A phenylalanine sits beside a valine in a loop of peptidase Vpr, from Bacillaceae, and together they offer a greasy patch to a binder. What should a nanobody place on and around such a patch? Every verdict on binding here rests on scoring the interface of a predicted structure, so neither structures nor outcomes are measured.

The target sequence: MSTIYIDPAINMKTDQMITIIIHFKTQPAHAAVAIAKSCGNPLSLEEAKQEVEASHLRFQNDIQKLLGDVGVAFKINHTYKTVFNGVSLSLPGNVITELIKSSEIAAIYANKEYKLDLPFVQF

The starting nanobody: QVQLVESGGGLVQPGGSLRLSCAASRSISSLFYVGWYRQAPGKERESVASHIGRSTITYADSVKGRFTISRDNAKNTVYLQMNSLKPEDTAVYYCTTLSPSSEDDSWGQGTQVTVSS

Folding the sequences together gives this model.
């Protein structure tokens, strides 16, 4: 069983709906091509894009089994397939631990705005 | 949509160093993904480095140990420090970002890096 990273800022105790960012193990297409080339097992860009699409189907199947089939509410808000491979997902915080059973998830990040002050104008 | 402007490219000898900067027109603290790609003439563009969330950083194997991505949220700037440069690092380097609320990534115009003796 792989260890996945879960952002410690995520409240995994709440029964309220929260939004998280799921980072898939399957690499985005351009990264996958670069990795395959460096490993001596060339991969075409089109094959890598097909693997990205397949990863979303596997994730959808995983989430249906882990959450949907047992009546847990969830919503996939956004799908990212280009420079980042993953989804934005809303679900109760206290069921996030069930996601460690998915074979597709590499990491889970908090979906919060990291606002910084704009560069300070000197007086 | 975030506008991105890269700078810091140029001509450098093998073994040299450059620091690329990517200035963003809006706060980068809301951008869970920032990254660098490159494209050499006649080649497909490739991922070089990425910074995801607070602390997840990845590099292409060809640049590990030589390149370092960083971000300065106070200055709205993403950096790529490139050390021990090689001729095969010659390419146009692009900064890219992705926000949680958008499925569309944003790209800069690119900056040329040429490594030649």
């Amino acid at each position: 069983m792989s260890t996945i990273y879960i952002d410690p800022a995520i409240n995994m105790k709440t029964d309220q709906m929260i939004t998280i960012i799921i980072h898939f193990k399957t690499q985005p297409a351009h990264a996958a091509v670069a990795i395959a080339k460096s490993c001596g097992n060339p991969l075409s860009l089109e094959e890598a894009k097909q693997e990205v699409e397949a990863s979303h189907l596997r994730f959808q199947n995983d989430i249906q089994k882990l959450l949907g089939d047992v009546g847990v509410a969830f919503k996939i808000n956004h799908t990212y397939k280009t420079v980042f491979n993953g989804v934005s997902l809303s679900l109760p915080g206290n069921v996030i631990t069930e996601l460690i059973k998915s074979s597709e998830i590499a990491a889970i990040y908090a979906n919060k705005e990291y606002k910084l002050d704009l560069p300070f104008v000197q007086f | 949509q975030v506008q991105l402007v890269e700078s810091g490219g140029g001509l450098v000898q093998p073994g040299g160093s450059l620091r690329l900067s990517c200035a963003a027109s809006r706060s980068i603290s809301s951008l869970f993904y920032v990254g660098w790609y490159r494209q050499a003439p006649g080649k497909e563009r490739e991922s070089v480095a990425s910074h995801i969330g607070r602390s997840t950083i990845t590099y292409a194997d060809s640049v590990k140990g030589r390149f370092t991505i960083s971000r300065d949220n106070a200055k709205n700037t993403v950096y790529l420090q490139m050390n021990s440069l090689k001729p095969e690092d010659t390419a146009v380097y692009y900064c890219t970002t992705l926000s949680p609320s958008s499925e569309d990534d944003s790209w800069g115009q690119g900056t040329q890096v040429t490594v030649s003796s």

Residues are numbered sequentially along each chain, not by an antibody scheme. Each mutant is made from the best design so far, called the parent sequence.

## Tyr33His and Asp105Glu

What happens if the binder takes Tyr33His in CDR1 together with Asp105Glu in CDR3? The mutant is inferior by the score. In the parent sequence, Tyr33 lies against target Val83 and Phe84, while Asp105 touches Val83 and hydrogen bonds to target Thr82. The mutant cannot be placed reliably on the target, and neither change can be blamed alone. Both are dropped.

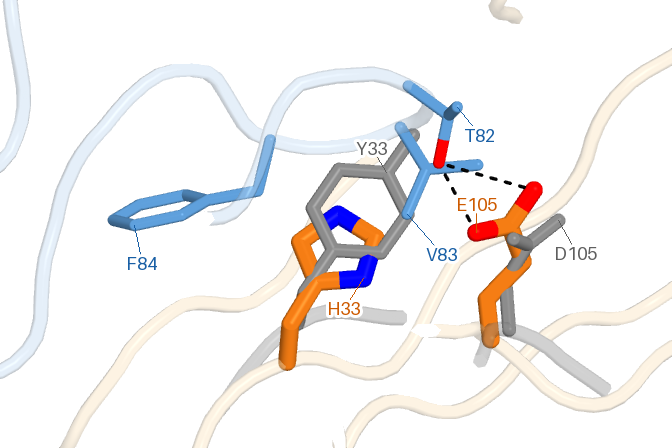
Tyr33His and Asp105Glu near target Thr82, Val83 and Phe84, with old side chains gray, new ones orange and target residues blue. Here and below, any dashes link polar atoms that lie close in one sampled model; the text follows the consensus of the predictions, so the two can differ.

## Leu98Gln

How does the polar change Leu98Gln fare in CDR3? It scores about the same, and leucine stays. Leu98 touches target Tyr80, Val83 and Phe84, whereas glutamine keeps only Tyr80. The pose shifts, however, and binder Ser29, Phe32 and His51 reach target Glu113, Tyr114 and Leu116, respectively, which may offset the loss.

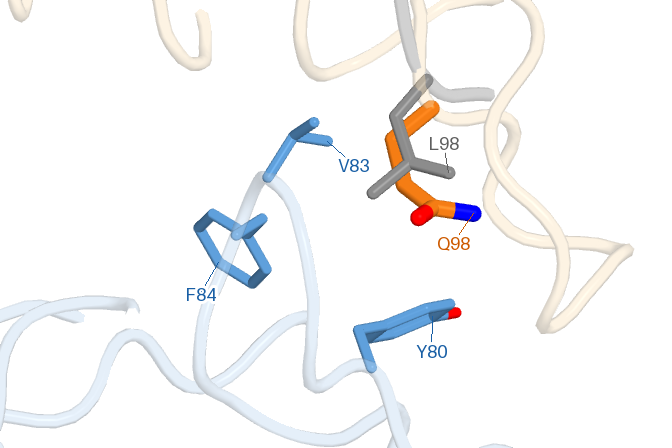
Leu98Gln beside target Tyr80, Val83 and Phe84.

## Phe32Tyr

What does one added hydroxyl do, with Phe32Tyr in CDR1? It is expected to reduce affinity greatly, and is discarded. Phe32 nestles among target Ile21, Tyr80 and Phe84, but the tyrosine mutant has no dependable pose. Plausibly this hydrophobic cluster has neither room nor a partner for a polar tip.

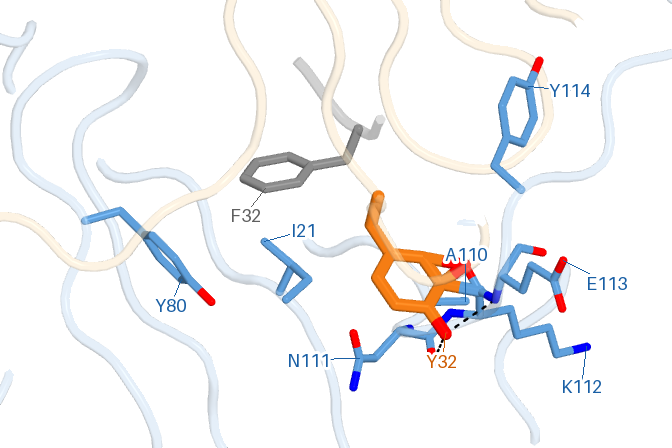
Phe32Tyr with target Ile21, Tyr80 and Ala110 through Tyr114.

## Ser29Thr

And an added methyl in the same loop, Ser29Thr? Predicted affinity is essentially unchanged, so the parent sequence stands. Serine only grazes target Tyr114, and threonine only grazes target Lys112, suggesting a peripheral position. The binder's framework also loses packing against target Ala31 and Ser38, at no evident cost.

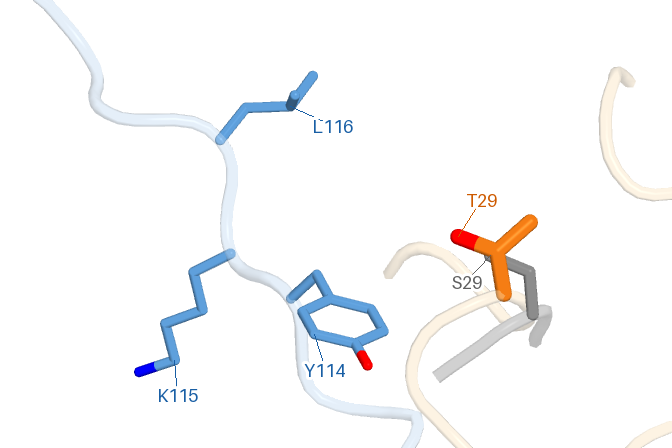
Ser29Thr near target Tyr114, Lys115 and Leu116.

## Ser101Asp

What comes of putting a negative charge in CDR3 with Ser101Asp? This mutant is superior by the score and becomes the parent sequence. Either residue merely brushes target His78. The pose shifts, and the binder's framework loses contacts with target His30 and Ala31, so the contacts do not explain the gain.

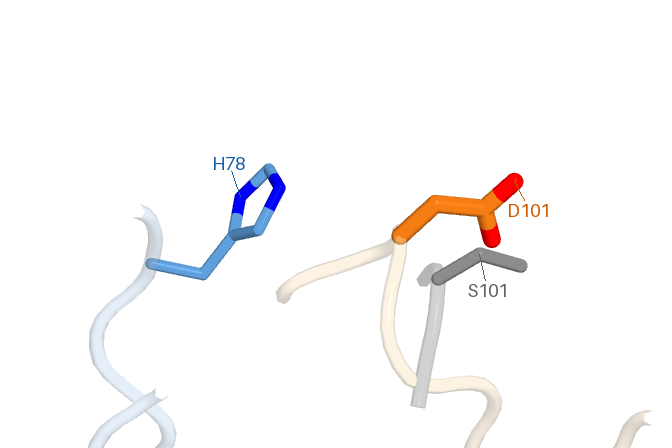
Ser101Asp next to target His78.

## Glu103Ile

Suppose a nearby CDR3 acid turns hydrophobic, as Glu103Ile: what follows? Affinity is expected to fall, and glutamate is retained. Glu103 rests along target His78 and Thr79 and hydrogen bonds to the Thr79 backbone, while isoleucine scarcely reaches His78. A hydrocarbon side chain cannot make that bond to the strand, which probably accounts for the decline.

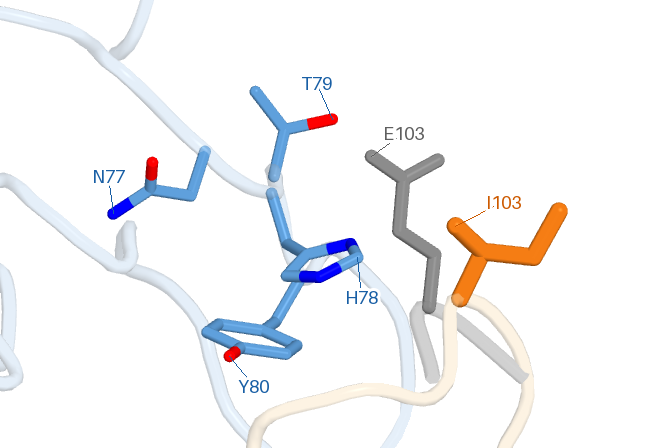
Glu103Ile along target Asn77, His78, Thr79 and Tyr80.

## Gly53Arg

How does CDR2 respond when Gly53Arg introduces a long, charged side chain? The change is expected to enhance affinity and is carried forward. Glycine has no consistent contact, but arginine lies against target Tyr109, Lys112 and Glu113 and hydrogen bonds to the backbone of Ala110 and Asn111. Its reach and its hydrogen bond donors seem well suited to exposed carbonyls. As the pose shifts, binder Arg54 also gains a salt bridge to target Glu113.

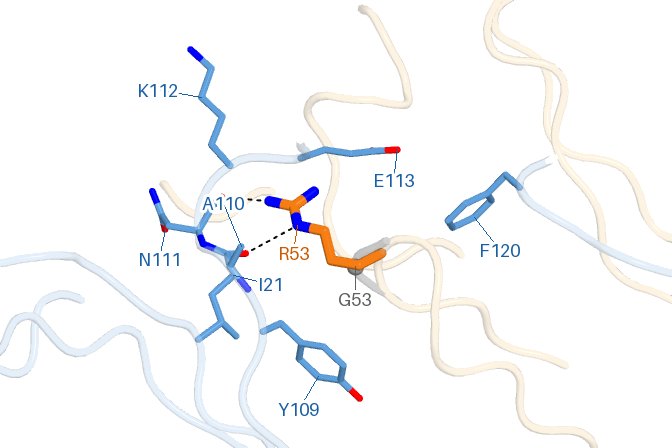
Gly53Arg with target Ile21, Tyr109 through Glu113, and Phe120.

## Ser30Asn and Phe32Ile

What about pairing Ser30Asn with Phe32Ile in CDR1? By the score the pair is superior, and both enter the parent sequence. Ser30 has no lasting contact at this stage, whereas asparagine hydrogen bonds to the backbone of target Glu113. Isoleucine keeps phenylalanine's target partners, Ile21, Tyr80 and Phe84. The pose shifts, bringing binder Tyr37 to target His30 and binder Ile52 to target His23, while binder Tyr33 leaves Phe84. This mutant alone cannot divide the credit.

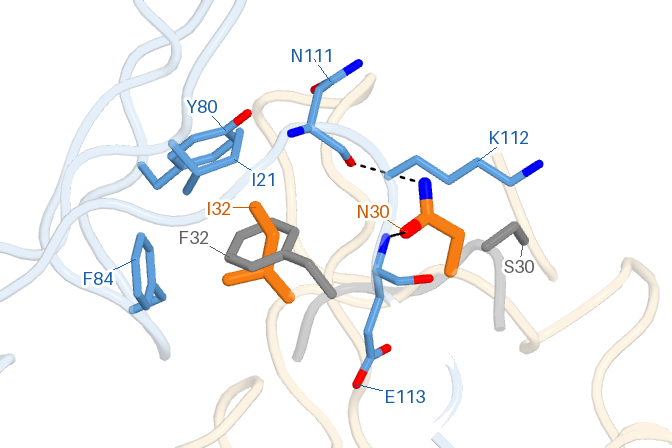
Ser30Asn and Phe32Ile among target Ile21, Tyr80, Phe84 and Asn111 through Glu113.

## Glu103Asp

Which way does the score move when Glu103Asp shortens the CDR3 acid? The shorter version is superior by the score and is adopted. Like glutamate, aspartate touches target His78 and bonds to the Thr79 backbone, but it adds a hydrogen bond to His78. It appears to hold the carboxylate at a more suitable distance from this strand.

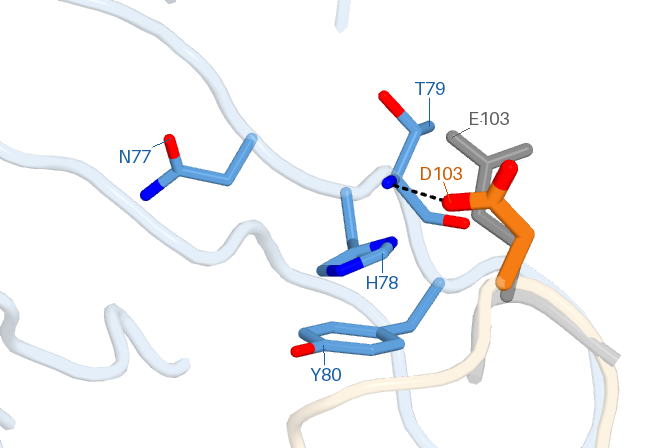
Glu103Asp beside target Asn77 through Tyr80.

## Asn30Ser

What if Asn30Ser restores the original serine in CDR1? The reversal is expected to reduce affinity, so asparagine remains. Asn30 now bonds to the backbone of target Asn111 and Glu113 and leans on Lys112, while serine only skims Asn111. Binder Leu31 also loses its backbone bond to Glu113, and binder Arg54 its bond to target Tyr5. Asparagine thus contributes in its own right, though the separate effect of Ile32 stays unknown.

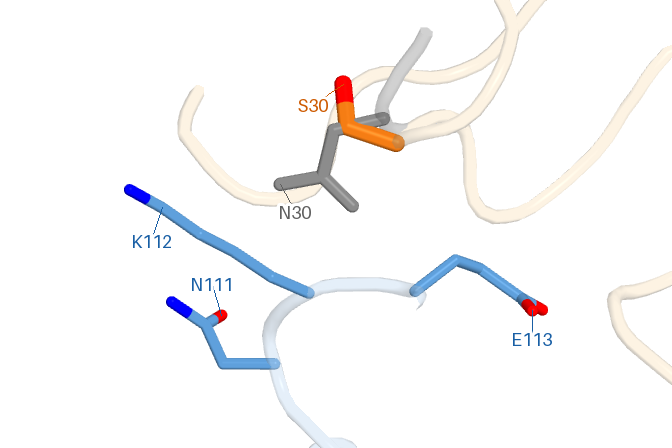
Asn30Ser facing target Asn111, Lys112 and Glu113.

## Ser102Glu

What does another acid in CDR3, Ser102Glu, bring? The score is about level, and the change is not kept. Both side chains make only glancing contact with target His78 and Tyr80. Binder His51 and Arg71 newly touch target Leu118, without apparent benefit.

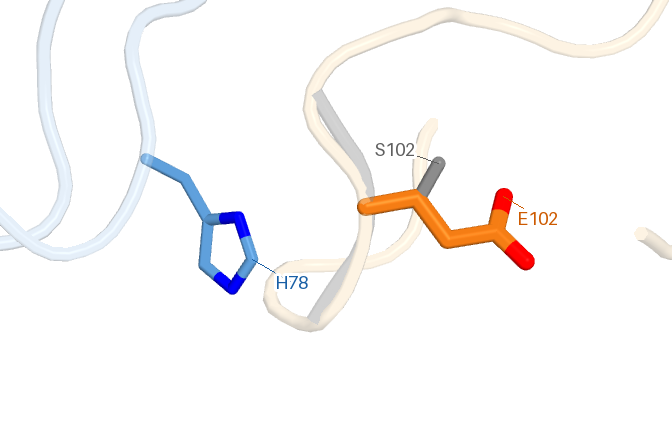
Ser102Glu near target His78.

## Arg53Gly

How does the current parent sequence take Arg53Gly, a return to glycine in CDR2? The mutant is far inferior by the score, and arginine stays. Packing against target Tyr109 and Glu113 disappears, along with the bonds to the Ala110 and Asn111 backbone, leaving a faint touch on Tyr114. In the shifted pose, binder Asn30 and Leu31 lose their bonds to Glu113, despite new binder contacts farther along that loop. Arginine may therefore help position CDR1 too.

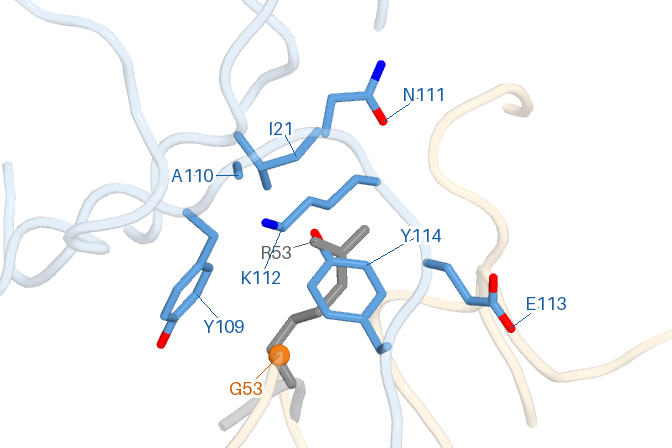
Arg53Gly with target Ile21 and Tyr109 through Tyr114.

## Pro100Asp

What is the effect of Pro100Asp in CDR3? Predicted affinity drops sharply, and proline is kept. Aspartate preserves the backbone bond to target Tyr80 and adds a hydrogen bond to target Asn111, while binder Arg53 gains a salt bridge to target Glu113. Yet the bonds from binder Leu31 to Glu113 and binder Arg54 to target Tyr5 vanish. This trade hardly explains so large a drop; perhaps proline's rigid ring sets the loop's shape.

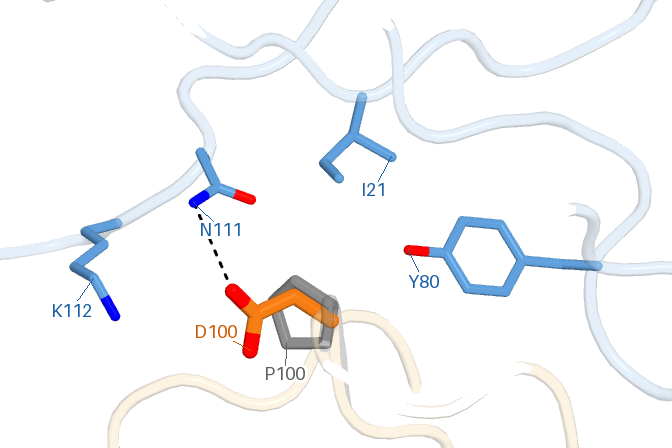
Pro100Asp among target Ile21, Tyr80, Asn111 and Lys112.

## Asn30Ser and Asp103Gly

Where does Asn30Ser in CDR1 land when combined with Asp103Gly in CDR3? It is inferior by the score, and neither change is taken. Serine gives up asparagine's hold on target Asn111 through Glu113, and glycine loses aspartate's hydrogen bonds to target His78 and Thr79. Because Asn30Ser is already unfavorable alone, glycine's share is uncertain.

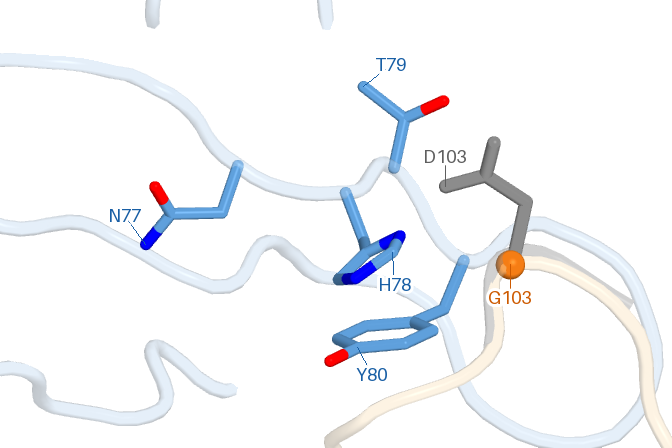
Asp103Gly alongside target Asn77 through Tyr80.

## Tyr33Pro

How does a proline sit in CDR1, as Tyr33Pro? A large reduction in affinity is expected, so tyrosine stays. Tyr33 rests on target Val83 in the parent sequence, while the mutant yields no trustworthy placement. Proline removes the aromatic ring and constrains the backbone, and either could matter. The earlier mutant containing histidine here also lacks a reliable pose, consistent with a preference for tyrosine.

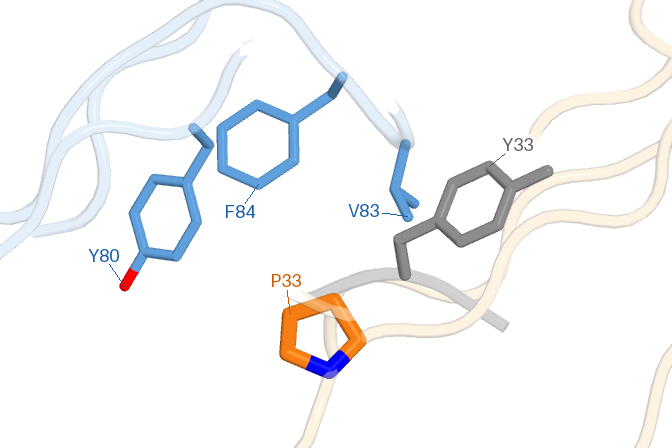
Tyr33Pro near target Tyr80, Val83 and Phe84.

## Pro100Phe

What does an aromatic ring do in CDR3, with Pro100Phe? By the score it is far inferior, and it is set aside. The backbone bond to target Tyr80 survives and the ring meets target Asn111, but binder Leu31 and Arg53 lose contacts with target Glu113. Since an acid and a hydrophobe both fare badly, proline's compact shape or backbone restraint probably matters more than polarity.

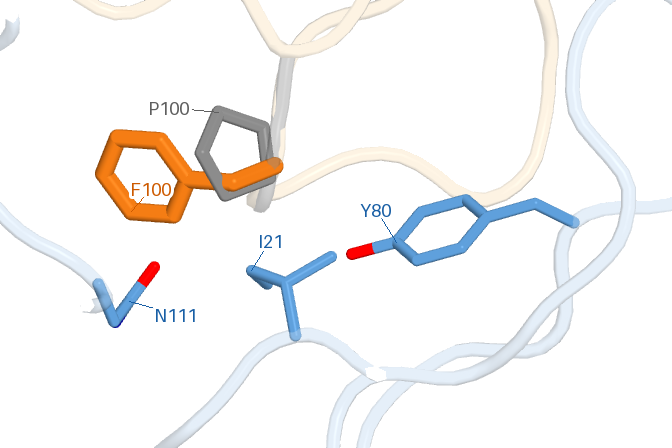
Pro100Phe with target Ile21, Tyr80 and Asn111.

## Ser102Arg

And a positive charge in CDR3, through Ser102Arg? Affinity is expected to stay about the same, and serine remains. Arginine, like serine, only brushes target His78 and Tyr80, and new binder contacts with target Asp117 and Leu118 bring no clear advantage. Tolerance of either charge suggests that this side chain lies mostly outside the interface.

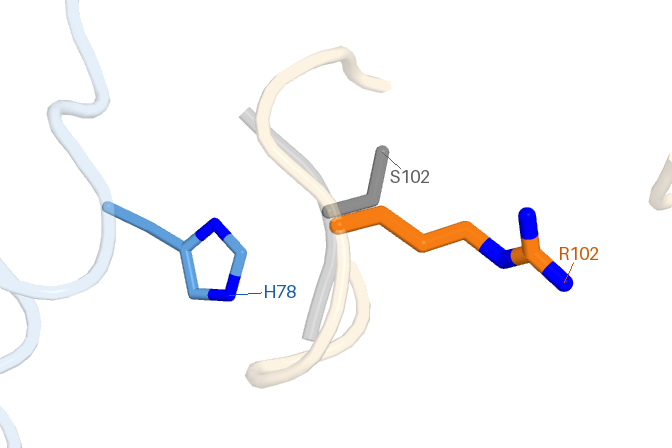
Ser102Arg close to target His78.

## Ile52Phe

What happens when Ile52Phe enlarges a hydrophobic residue in CDR2? It is expected to reduce affinity greatly, and isoleucine is retained. Ile52 spans target His23, Phe84 and Tyr109, but phenylalanine keeps only Phe84. A new contact between binder Pro100 and target Ile21 does not compensate. The flat ring presumably fits this spot less well than the smaller, branched chain.

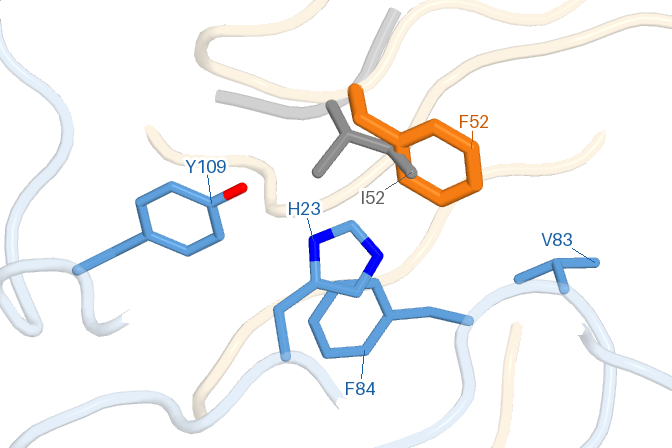
Ile52Phe among target His23, Val83, Phe84 and Tyr109.

## What this target wants

The best design carries Ser30Asn, Phe32Ile, Gly53Arg, Ser101Asp and Glu103Asp. It is far superior to the start by the score, and its interface is predicted with confidence.

Its sequence: QVQLVESGGGLVQPGGSLRLSCAASRSISNLIYVGWYRQAPGKERESVASHIRRSTITYADSVKGRFTISRDNAKNTVYLQMNSLKPEDTAVYYCTTLSPDSDDDSWGQGTQVTVSS

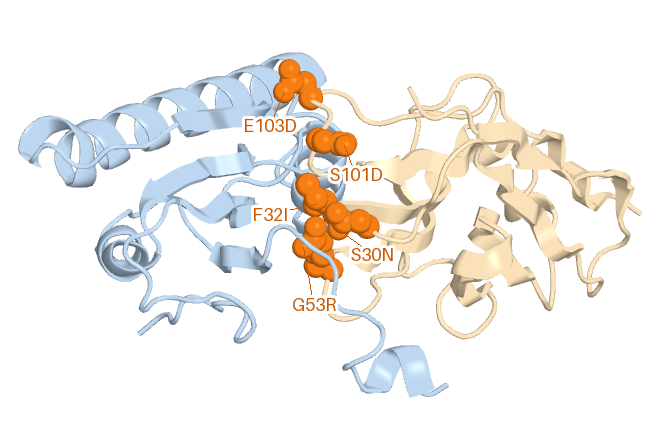
The final complex, with the target pale blue, the binder pale orange and side chains that differ from the start as orange spheres.

The predictions favor a hydrophobic center, with binder Ile32, Tyr33, Ile52 and Leu98 covering the target surface around Tyr80, Val83 and Phe84, although position 98 tolerates glutamine. Framework Tyr37 and Trp107 also lie against Val83, and binder Asp105 bonds to target Thr82.

Around that center, they favor side chains that hydrogen bond to the target's backbone: asparagine at binder position 30 and arginine at 53 for the stretch from Ala110 to Glu113, and a short acid at 103 for the strand at Thr79. Proline is preferred at 100 and aspartate at 101, for reasons the contacts leave unclear, while 29 and 102 are indifferent to the changes tried.

The predictions argue against tyrosine at binder position 32, proline at 33, phenylalanine at 52 and isoleucine at 103, and against shrinking Asn30 or Arg53. They also disfavor trading Pro100 for an acid or an aromatic ring, even when the replacement makes a new contact.